Designing a Minibinder Against a YacL Family Protein

A protein surface that mixes hydrocarbon with charge poses two problems at once. A binder has to cover the nonpolar side chains, and it has to compensate any polar groups that it pulls away from water. The site considered here, on a YacL family protein from Oceanospirillaceae, is such a surface. A helix, the following loop and a nearby strand present leucine, alanine, threonine and tyrosine alongside lysine, arginine and glutamate.

The target sequence, which may be one domain of the protein, is: MDHEFWFEGRKPIASVGDDLAAFGIWLTDEIGDDLKHLRALITTTELLMEGGLRDYRWQGKSMLLQLTRQEADVSAHTLYQDEDLHLEDESLSIQDFDQQAACGIEDFHELLLAWKDFIAS

The starting design is an 83-residue minibinder: SEEEIENLEEAEKEIDKVFEELEKIVEKNPELKFLPFIIQLSVEAAEEILKRVKSEKLREQVRRIFLRKLRKLVEKMEEANDQ

Predicted starting complex, target first:
């Protein structure tokens, strides 16, 4: 999983490659430098990988994280929070490629560990 | 003053105290919607214990014991919420 981490001033920024860009946005905007929450997510991922937990869901400010024993998914939840049901044409469906991504649970675990190491440096 | 935890027996006593309290919280808040909160509380408690452990070997033992006990607690929560 290709990634780049840097600081813009005091704010840690993540960029994750191509089809996984939503993970970079999620790390930046939903996790940031919150080590308490990050450690909790690392532990949750480890429980999932060992089979001690079946699934996990965390609704952030703008994005939903869904974890299973095999897969991590991040998505912008605002697509269906609009109270306007005026979708008159299927061609108008909103699929924002940078607002959804999925990867294997082991790759997600490694990404979280890399982010923790970066922030703690 | 904070006392250093120097061996596994001391560590297990501290971990047992943490899980006695976490079990009380889970008893009062058994719904799975509280799972993220329970995990975060448990991880924060583990970090407080680990601050008192200097040996890297003992720190790894503490992490393994903690994860094992947390797994059991989470499994109980899932089982209690199965209908």
């Amino acid at each position: 999983m290709d990634h780049e981490f840097w600081f813009e001033g005091r704010k840690p920024i993540a960029s994750v490659g191509d089809d996984l860009a939503a993970f970079g946005i999620w790390l930046t905007d939903e996790i940031g430098d919150d080590l308490k929450h990050l450690r909790a997510l690392i532990t949750t991922t480890e429980l999932l990988m060992e089979g001690g937990l079946r699934d996990y869901r965390w609704q952030g400010k703008s994005m939903l994280l869904q974890l299973t024993r095999q897969e991590a998914d991040v998505s912008a939840h605002t697509l269906y929070q609009d109270e306007d049901l005026h979708l008159e044409d299927e061609s108008l469906s909103i699929q924002d490629f940078d607002q959804q991504a999925a990867c294997g649970i082991e790759d997600f675990h490694e990404l979280l560990l890399a982010w923790k190491d970066f922030i703690a440096s | 003053s904070e006392e250093e935890i120097e061996n596994l027996e001391e560590a297990e006593k501290e971990i047992d105290k943490v899980f006695e309290e976490l079990e009380k919280i889970v008893e009062k808040n058994p719904e799975l919607k509280f799972l993220p909160f329970i995990i975060q509380l448990s991880v924060e408690a583990a970090e407080e214990i680990l601050k008192r452990v200097k040996s890297e070997k003992l720190r790894e033992q503490v992490r393994r014991i903690f994860l094992r006990k947390l797994r059991k607690l989470v499994e109980k929560m899932e089982e209690a919420n199965d209908q």

All structures and effects on binding described here are predicted by a model, and none has been measured.

The binder meets the target with its second and third helices. The second lies against the target helix from K36 to T44 and also reaches target L53 and Y56. The third covers target L47, E50 and the loop from G52 to R54. Each variant is made from the working design, the best so far, and is compared with it. Mutations always refer to the binder.

The first variant combines L35V, L70Q and R71H, and it ranks far lower than the starting design. Originally, binder L35 and L70 rest against target L53 and L47, respectively, while binder R71 forms a salt bridge and a backbone hydrogen bond with target E50. The variant cannot be placed reliably on the target. Shortening one leucine and making the other polar may weaken the hydrophobic cover, although the three effects cannot be separated.

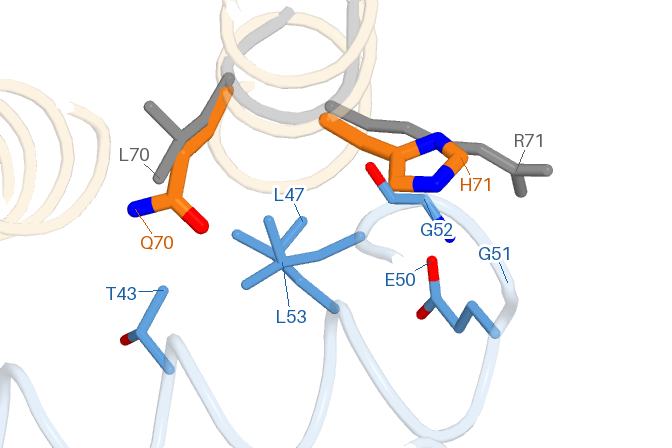
R71H and L70Q are overlaid on the earlier pose near target L47, E50 and G52, with old side chains in gray, new ones in orange and target residues in blue. Throughout, dashed lines are the polar contacts of just the one model drawn; some don't hold up in repeat predictions, and the text doesn't count them.

Together, V43T, E47I and L70K are expected to hurt greatly. In the working design, binder V43 sits among target R39, A40 and T43, and binder E47 lies along target R39. No dependable complex emerges for the variant. A plausible cost is that a hydroxyl at binder position 43 and a charge at position 70 occupy places where hydrocarbon met the target.

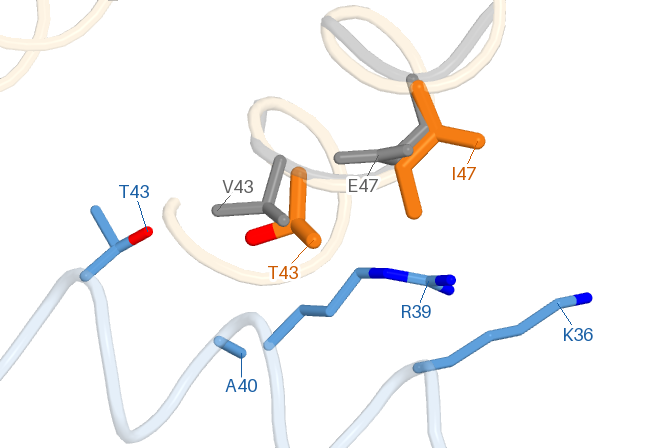
V43T and E47I are superimposed on the earlier pose beside target R39, A40 and T43.

With P36L and R71N, the ranking is about unchanged. Binder position 36 trades target Y56 for H37. Binder N71 gives up the arginine's bonds to target E50, but touches target L47 and hydrogen-bonds to the backbone of G52. Elsewhere, binder I39 and L67 gain target L47 and E46, respectively, and binder E47 loses target R39. Gains and losses appear to cancel, and the starting design is kept.

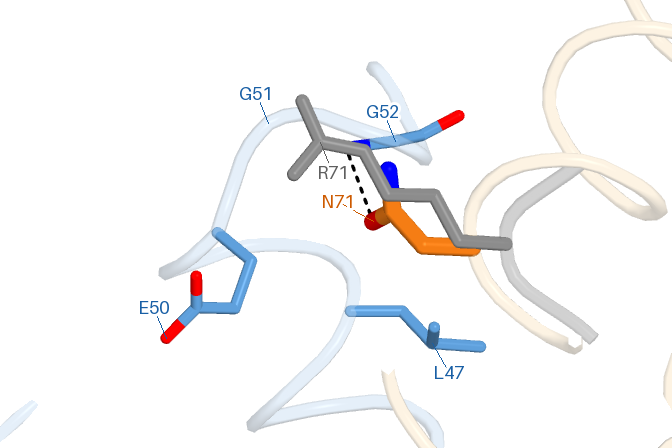
R71N is shown with target L47, E50, G51 and G52.

A variant carrying E47F, R71W and V74Y underperforms badly in silico. The original side chains contact target R39, E50 and L53, in that order, and their replacements yield no trustworthy pose. Aromatic rings offer more surface but are rigid and need room, so crowding is one possible cause.

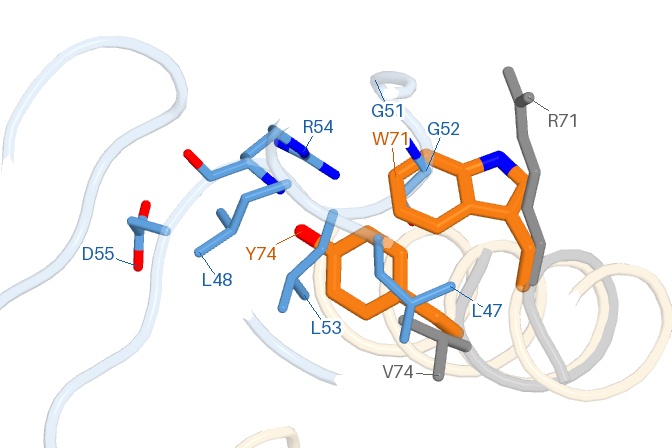
R71W and V74Y are laid onto the earlier pose near target L47, G52 and L53.

The pair I39K and E47N ranks far lower. Binder I39 normally fits against target A40 and T44, which offer no counter-charge for a lysine, and binder N47 lacks the negative charge that lay near target R39. Either change could be costly, but the modelled complex is too uncertain to show which.

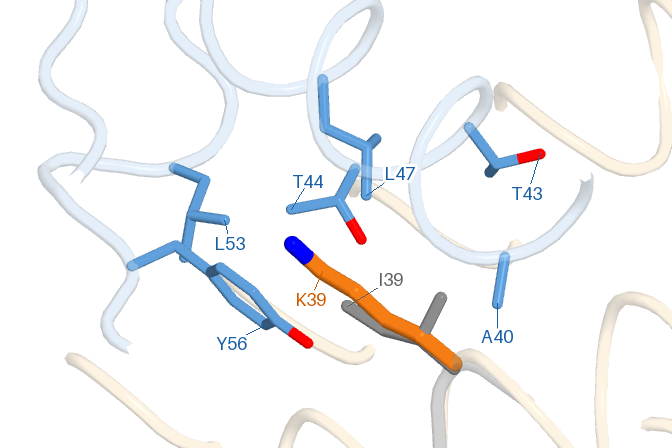
I39K is overlaid on the earlier pose among target A40, T44 and L47.

Combining I39V, E47D and E75K is expected to hurt severely, and leaves the binder without a convincing placement. The first two mutations each remove a carbon, from side chains that touch the target helix. The third reverses a charge beside target G52. The shorter residues may fail to reach their partners, and the lysine may be repelled by nearby target R54.

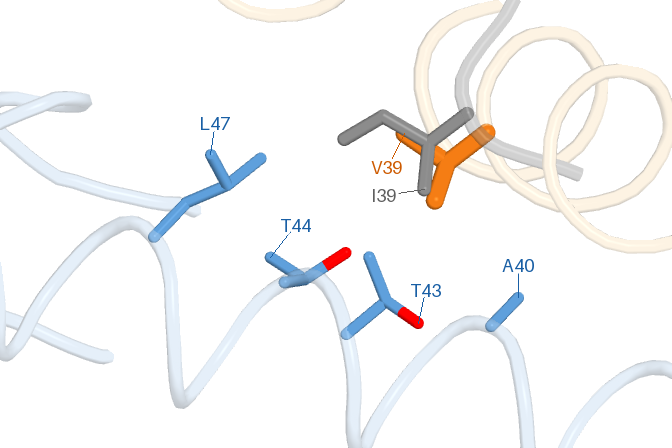
I39V is shown with target A40, T43, T44 and L47.

The variant with I39L and D82N ranks far below the working design. Leucine matches isoleucine in size but branches farther from the backbone, presenting a different shape to target A40 and T44. Asparagine resembles aspartate but cannot keep the salt bridge from binder position 82 to target R54. No reliable pose distinguishes these explanations, yet the result shows that conservative mutations need not be harmless.

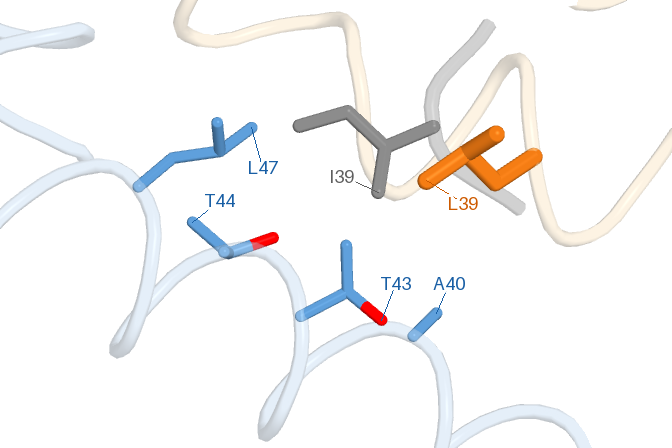
I39L appears beside target A40, T43, T44 and L47.

Introducing E44R and E75M makes the design underperform by a wide margin in silico. Binder E44 originally lies against target K36, and binder E75 against target G52. The new contacts cannot be assigned, but an arginine facing a lysine suggests electrostatic repulsion.

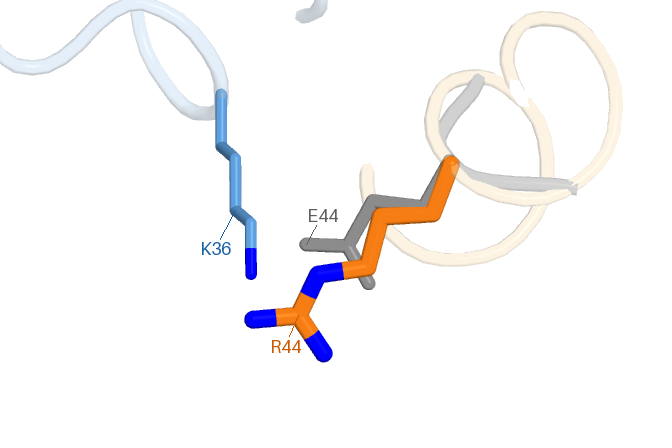
E44R is superimposed on the earlier pose next to target K36.

The mutations E47K and D82T are expected to hurt substantially. One puts a positive charge where the binder touches target R39, and the other removes the acidic partner of target R54. The complex is again poorly defined, and a worse charge match to these arginines is a reasonable inference.

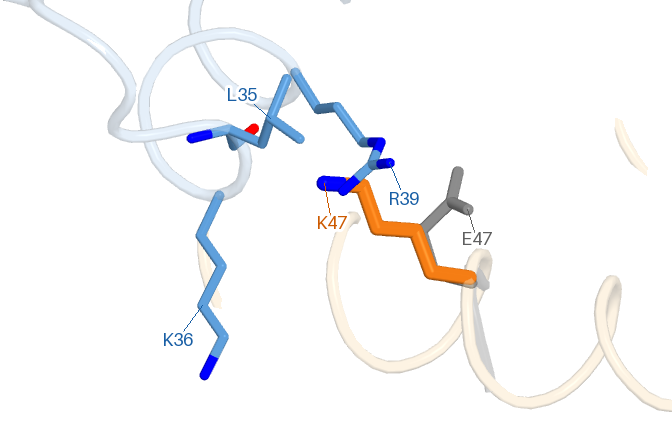
E47K is laid onto the earlier pose near target K36 and R39.

A variant with Q40F, R71Q and E78Q ranks higher. Binder F40 lies against target K36, where the glutamine touched A40. Binder Q71 keeps its contact with target G52 but loses the bonds to E50. Binder Q78 gives up the salt bridge to target R54, still rests on L53 and R54, and now hydrogen-bonds to the backbone of G52 as well as that of R54. Meanwhile, binder I39 exchanges target A40 for L47, and binder L67 leaves target E50.

An aromatic ring can cover the hydrocarbon stem of a lysine, and an amide, unlike a carboxylate, can donate hydrogen bonds to an exposed backbone. Either may contribute, though no mutation can be credited alone. All three enter the working design.

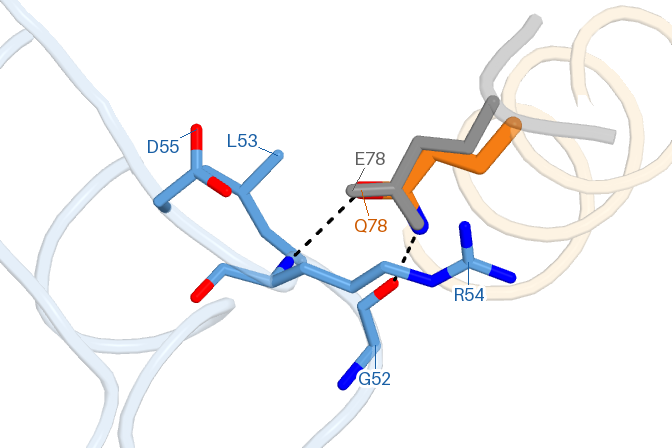
E78Q is shown with target G52, L53, R54 and D55.

On this new background, L35A and E44D rank far lower. Binder A35 no longer reaches target L53, and binder Q78 loses its hydrogen bond to target G52. Binder D44 does form a salt bridge with target K36, and binder F40 picks up target H37. These additions apparently fail to repay the losses, perhaps because an ion pair near water often contributes less than buried hydrocarbon.

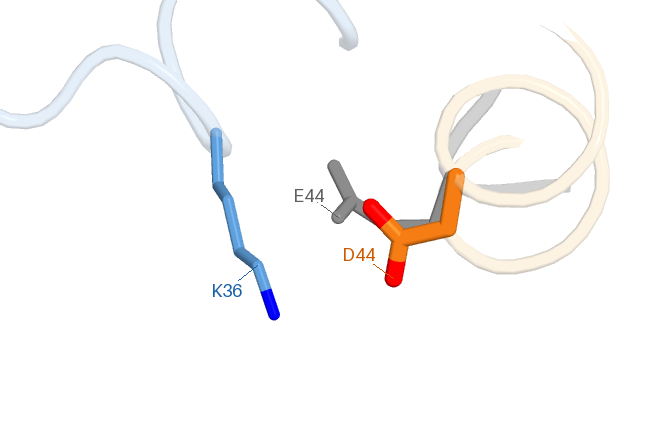
E44D appears alongside target K36.

The combination of I39T and Q71R strongly underperforms in silico. Binder T39 loses the isoleucine's contact with target L47 and only grazes A40 and T44. Binder R71 restores the salt bridge to target E50 and touches L47 and G52. Since the arginine gains contacts, the smaller, more polar threonine is the likelier source of harm.

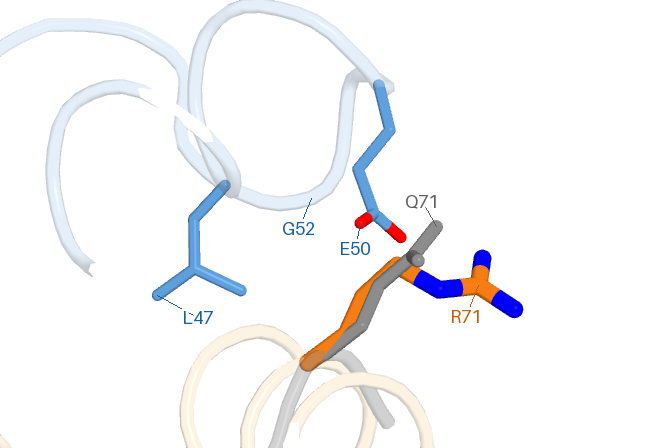
Q71R is shown with target L47, E50 and G52.

Taken together, L35I, V43L and E44D are expected to hurt a great deal. The residues they replace contact target L53, the patch around A40, and K36, respectively, and the variant has no credible pose. Leucine may be too long for the space that binder V43 fills. E44D has also now appeared in two much poorer variants, so it may carry a cost of its own.

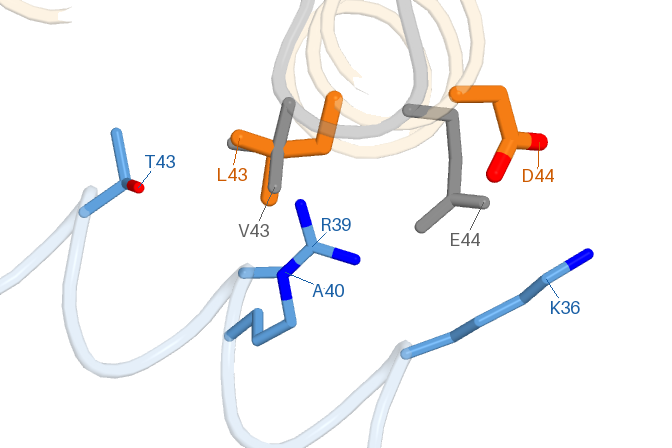
V43L and E44D appear with target K36, R39, A40 and T43.

With I39E, E44Q and D82L, the design ranks much lower and its position on the target is unresolved. The mutations put a charge where the binder covered target L47, while removing the acids beside target K36 and R54. Each seems a poorer chemical match to its surroundings.

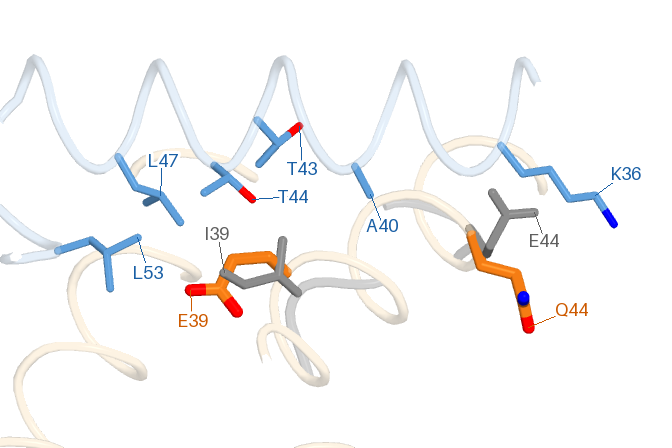
E44Q and I39E are overlaid on the earlier pose near target K36, T44 and L47.

The set Q71T, V74T and Q78D ranks lower. Binder T71 only skims the target around G52. Binder T74 exchanges packing against target L53 for a hydrogen bond to the G52 backbone, and binder D78 replaces the glutamine's packing and backbone bonds with a salt bridge to target R54. Binder L67 regains target E50, but binder P36 and V43 lose target Y56 and A40, respectively. The new polar bonds seem insufficient to offset a looser fit.

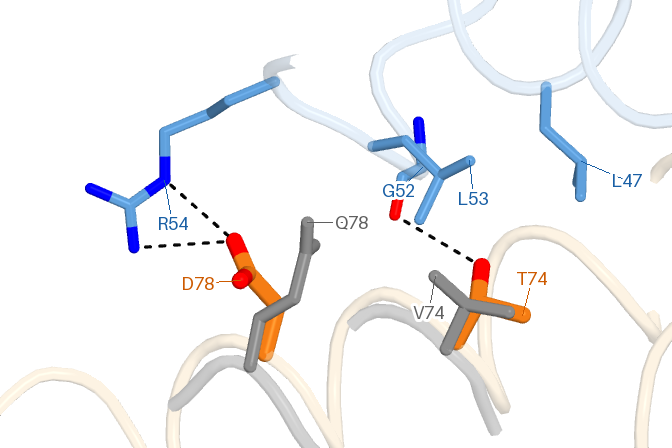
Q78D and V74T are shown beside target G52, L53 and R54.

A variant carrying L35I and Q71H outperforms the working design in silico. Binder I35 preserves the contact with target L53. Where binder Q71 touched only target G52, H71 also lies against L47 and E50 and hydrogen-bonds to E50. Binder L67 recovers target E50 too. A compact ring that both packs and hydrogen-bonds may suit this junction of helix and loop, although its effect is not isolated. Both new residues occurred earlier in much poorer variants, which suggests that their companions or context caused those results. Both are carried forward.

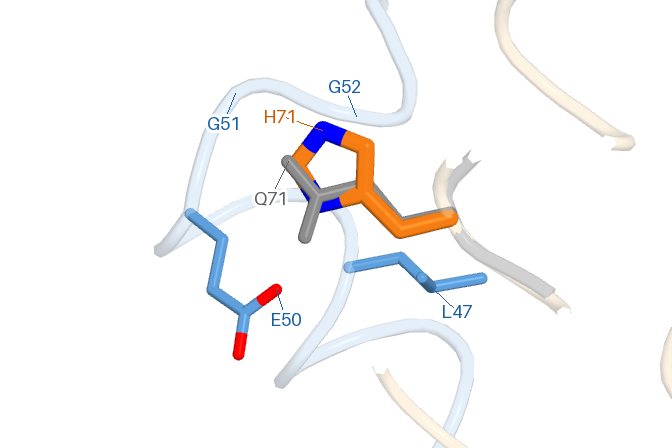
Q71H appears among target L47, E50, G51 and G52.

The pair E44G and L70Q is expected to hurt markedly. In the working design, binder E44 touches target K36 and forms a salt bridge with R39, while binder L70 covers target L47. The variant gives no reliable complex. Glycine removes the side chain and may destabilize the helix, and glutamine is probably a poor partner for leucine.

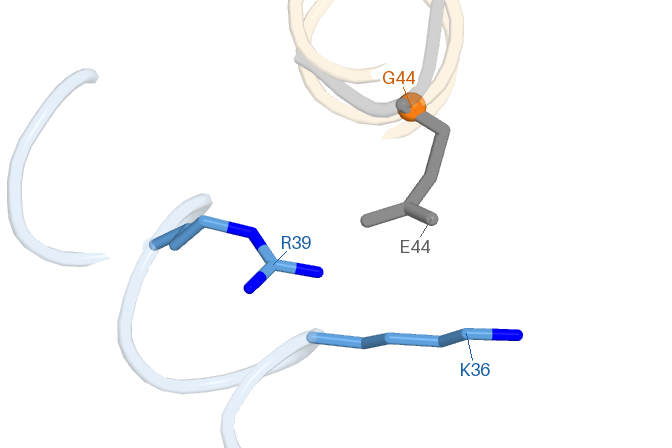
E44G is superimposed on the earlier pose beside target K36 and R39.

The best design overall carries L35I, Q40F, R71H and E78Q. It ranks far higher than the start, and its interface is predicted with confidence.

Its sequence is: SEEEIENLEEAEKEIDKVFEELEKIVEKNPELKFIPFIIFLSVEAAEEILKRVKSEKLREQVRRIFLRKLHKLVEKMQEANDQ

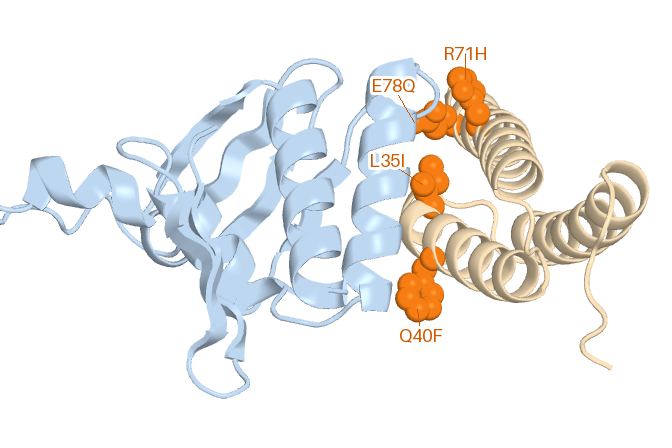
The final complex is shown with the target in pale blue, the binder in pale orange and the side chains that differ from the start as orange spheres.

The predictions favor a closely fitted hydrophobic center. Binder I39, L67 and L70 surround target L47, binder I35 and V74 cover target L53, and binder V43 fits against target R39, A40 and T43. Isoleucine is preferred at binder position 39, where every replacement belongs to a much poorer variant. Position 35 accepts leucine or isoleucine, while valine fares best at 43 and 74, and leucine at 70.

Around this center, the predictions favor neutral hydrogen-bonding residues near the target loop, namely binder H71 by target E50 and binder Q78 along the loop backbone. They also favor binder F40 against target K36, and acids at binder positions 44, 47 and 82 facing the basic ends of the site, target K36 and R39 on one side and R54 on the other. Because every variant changes several residues, these preferences remain inferences. The changes they argue against are putting charged or polar groups in the center, shrinking or enlarging its side chains, removing the flanking acids, and giving up close packing to gain a salt bridge.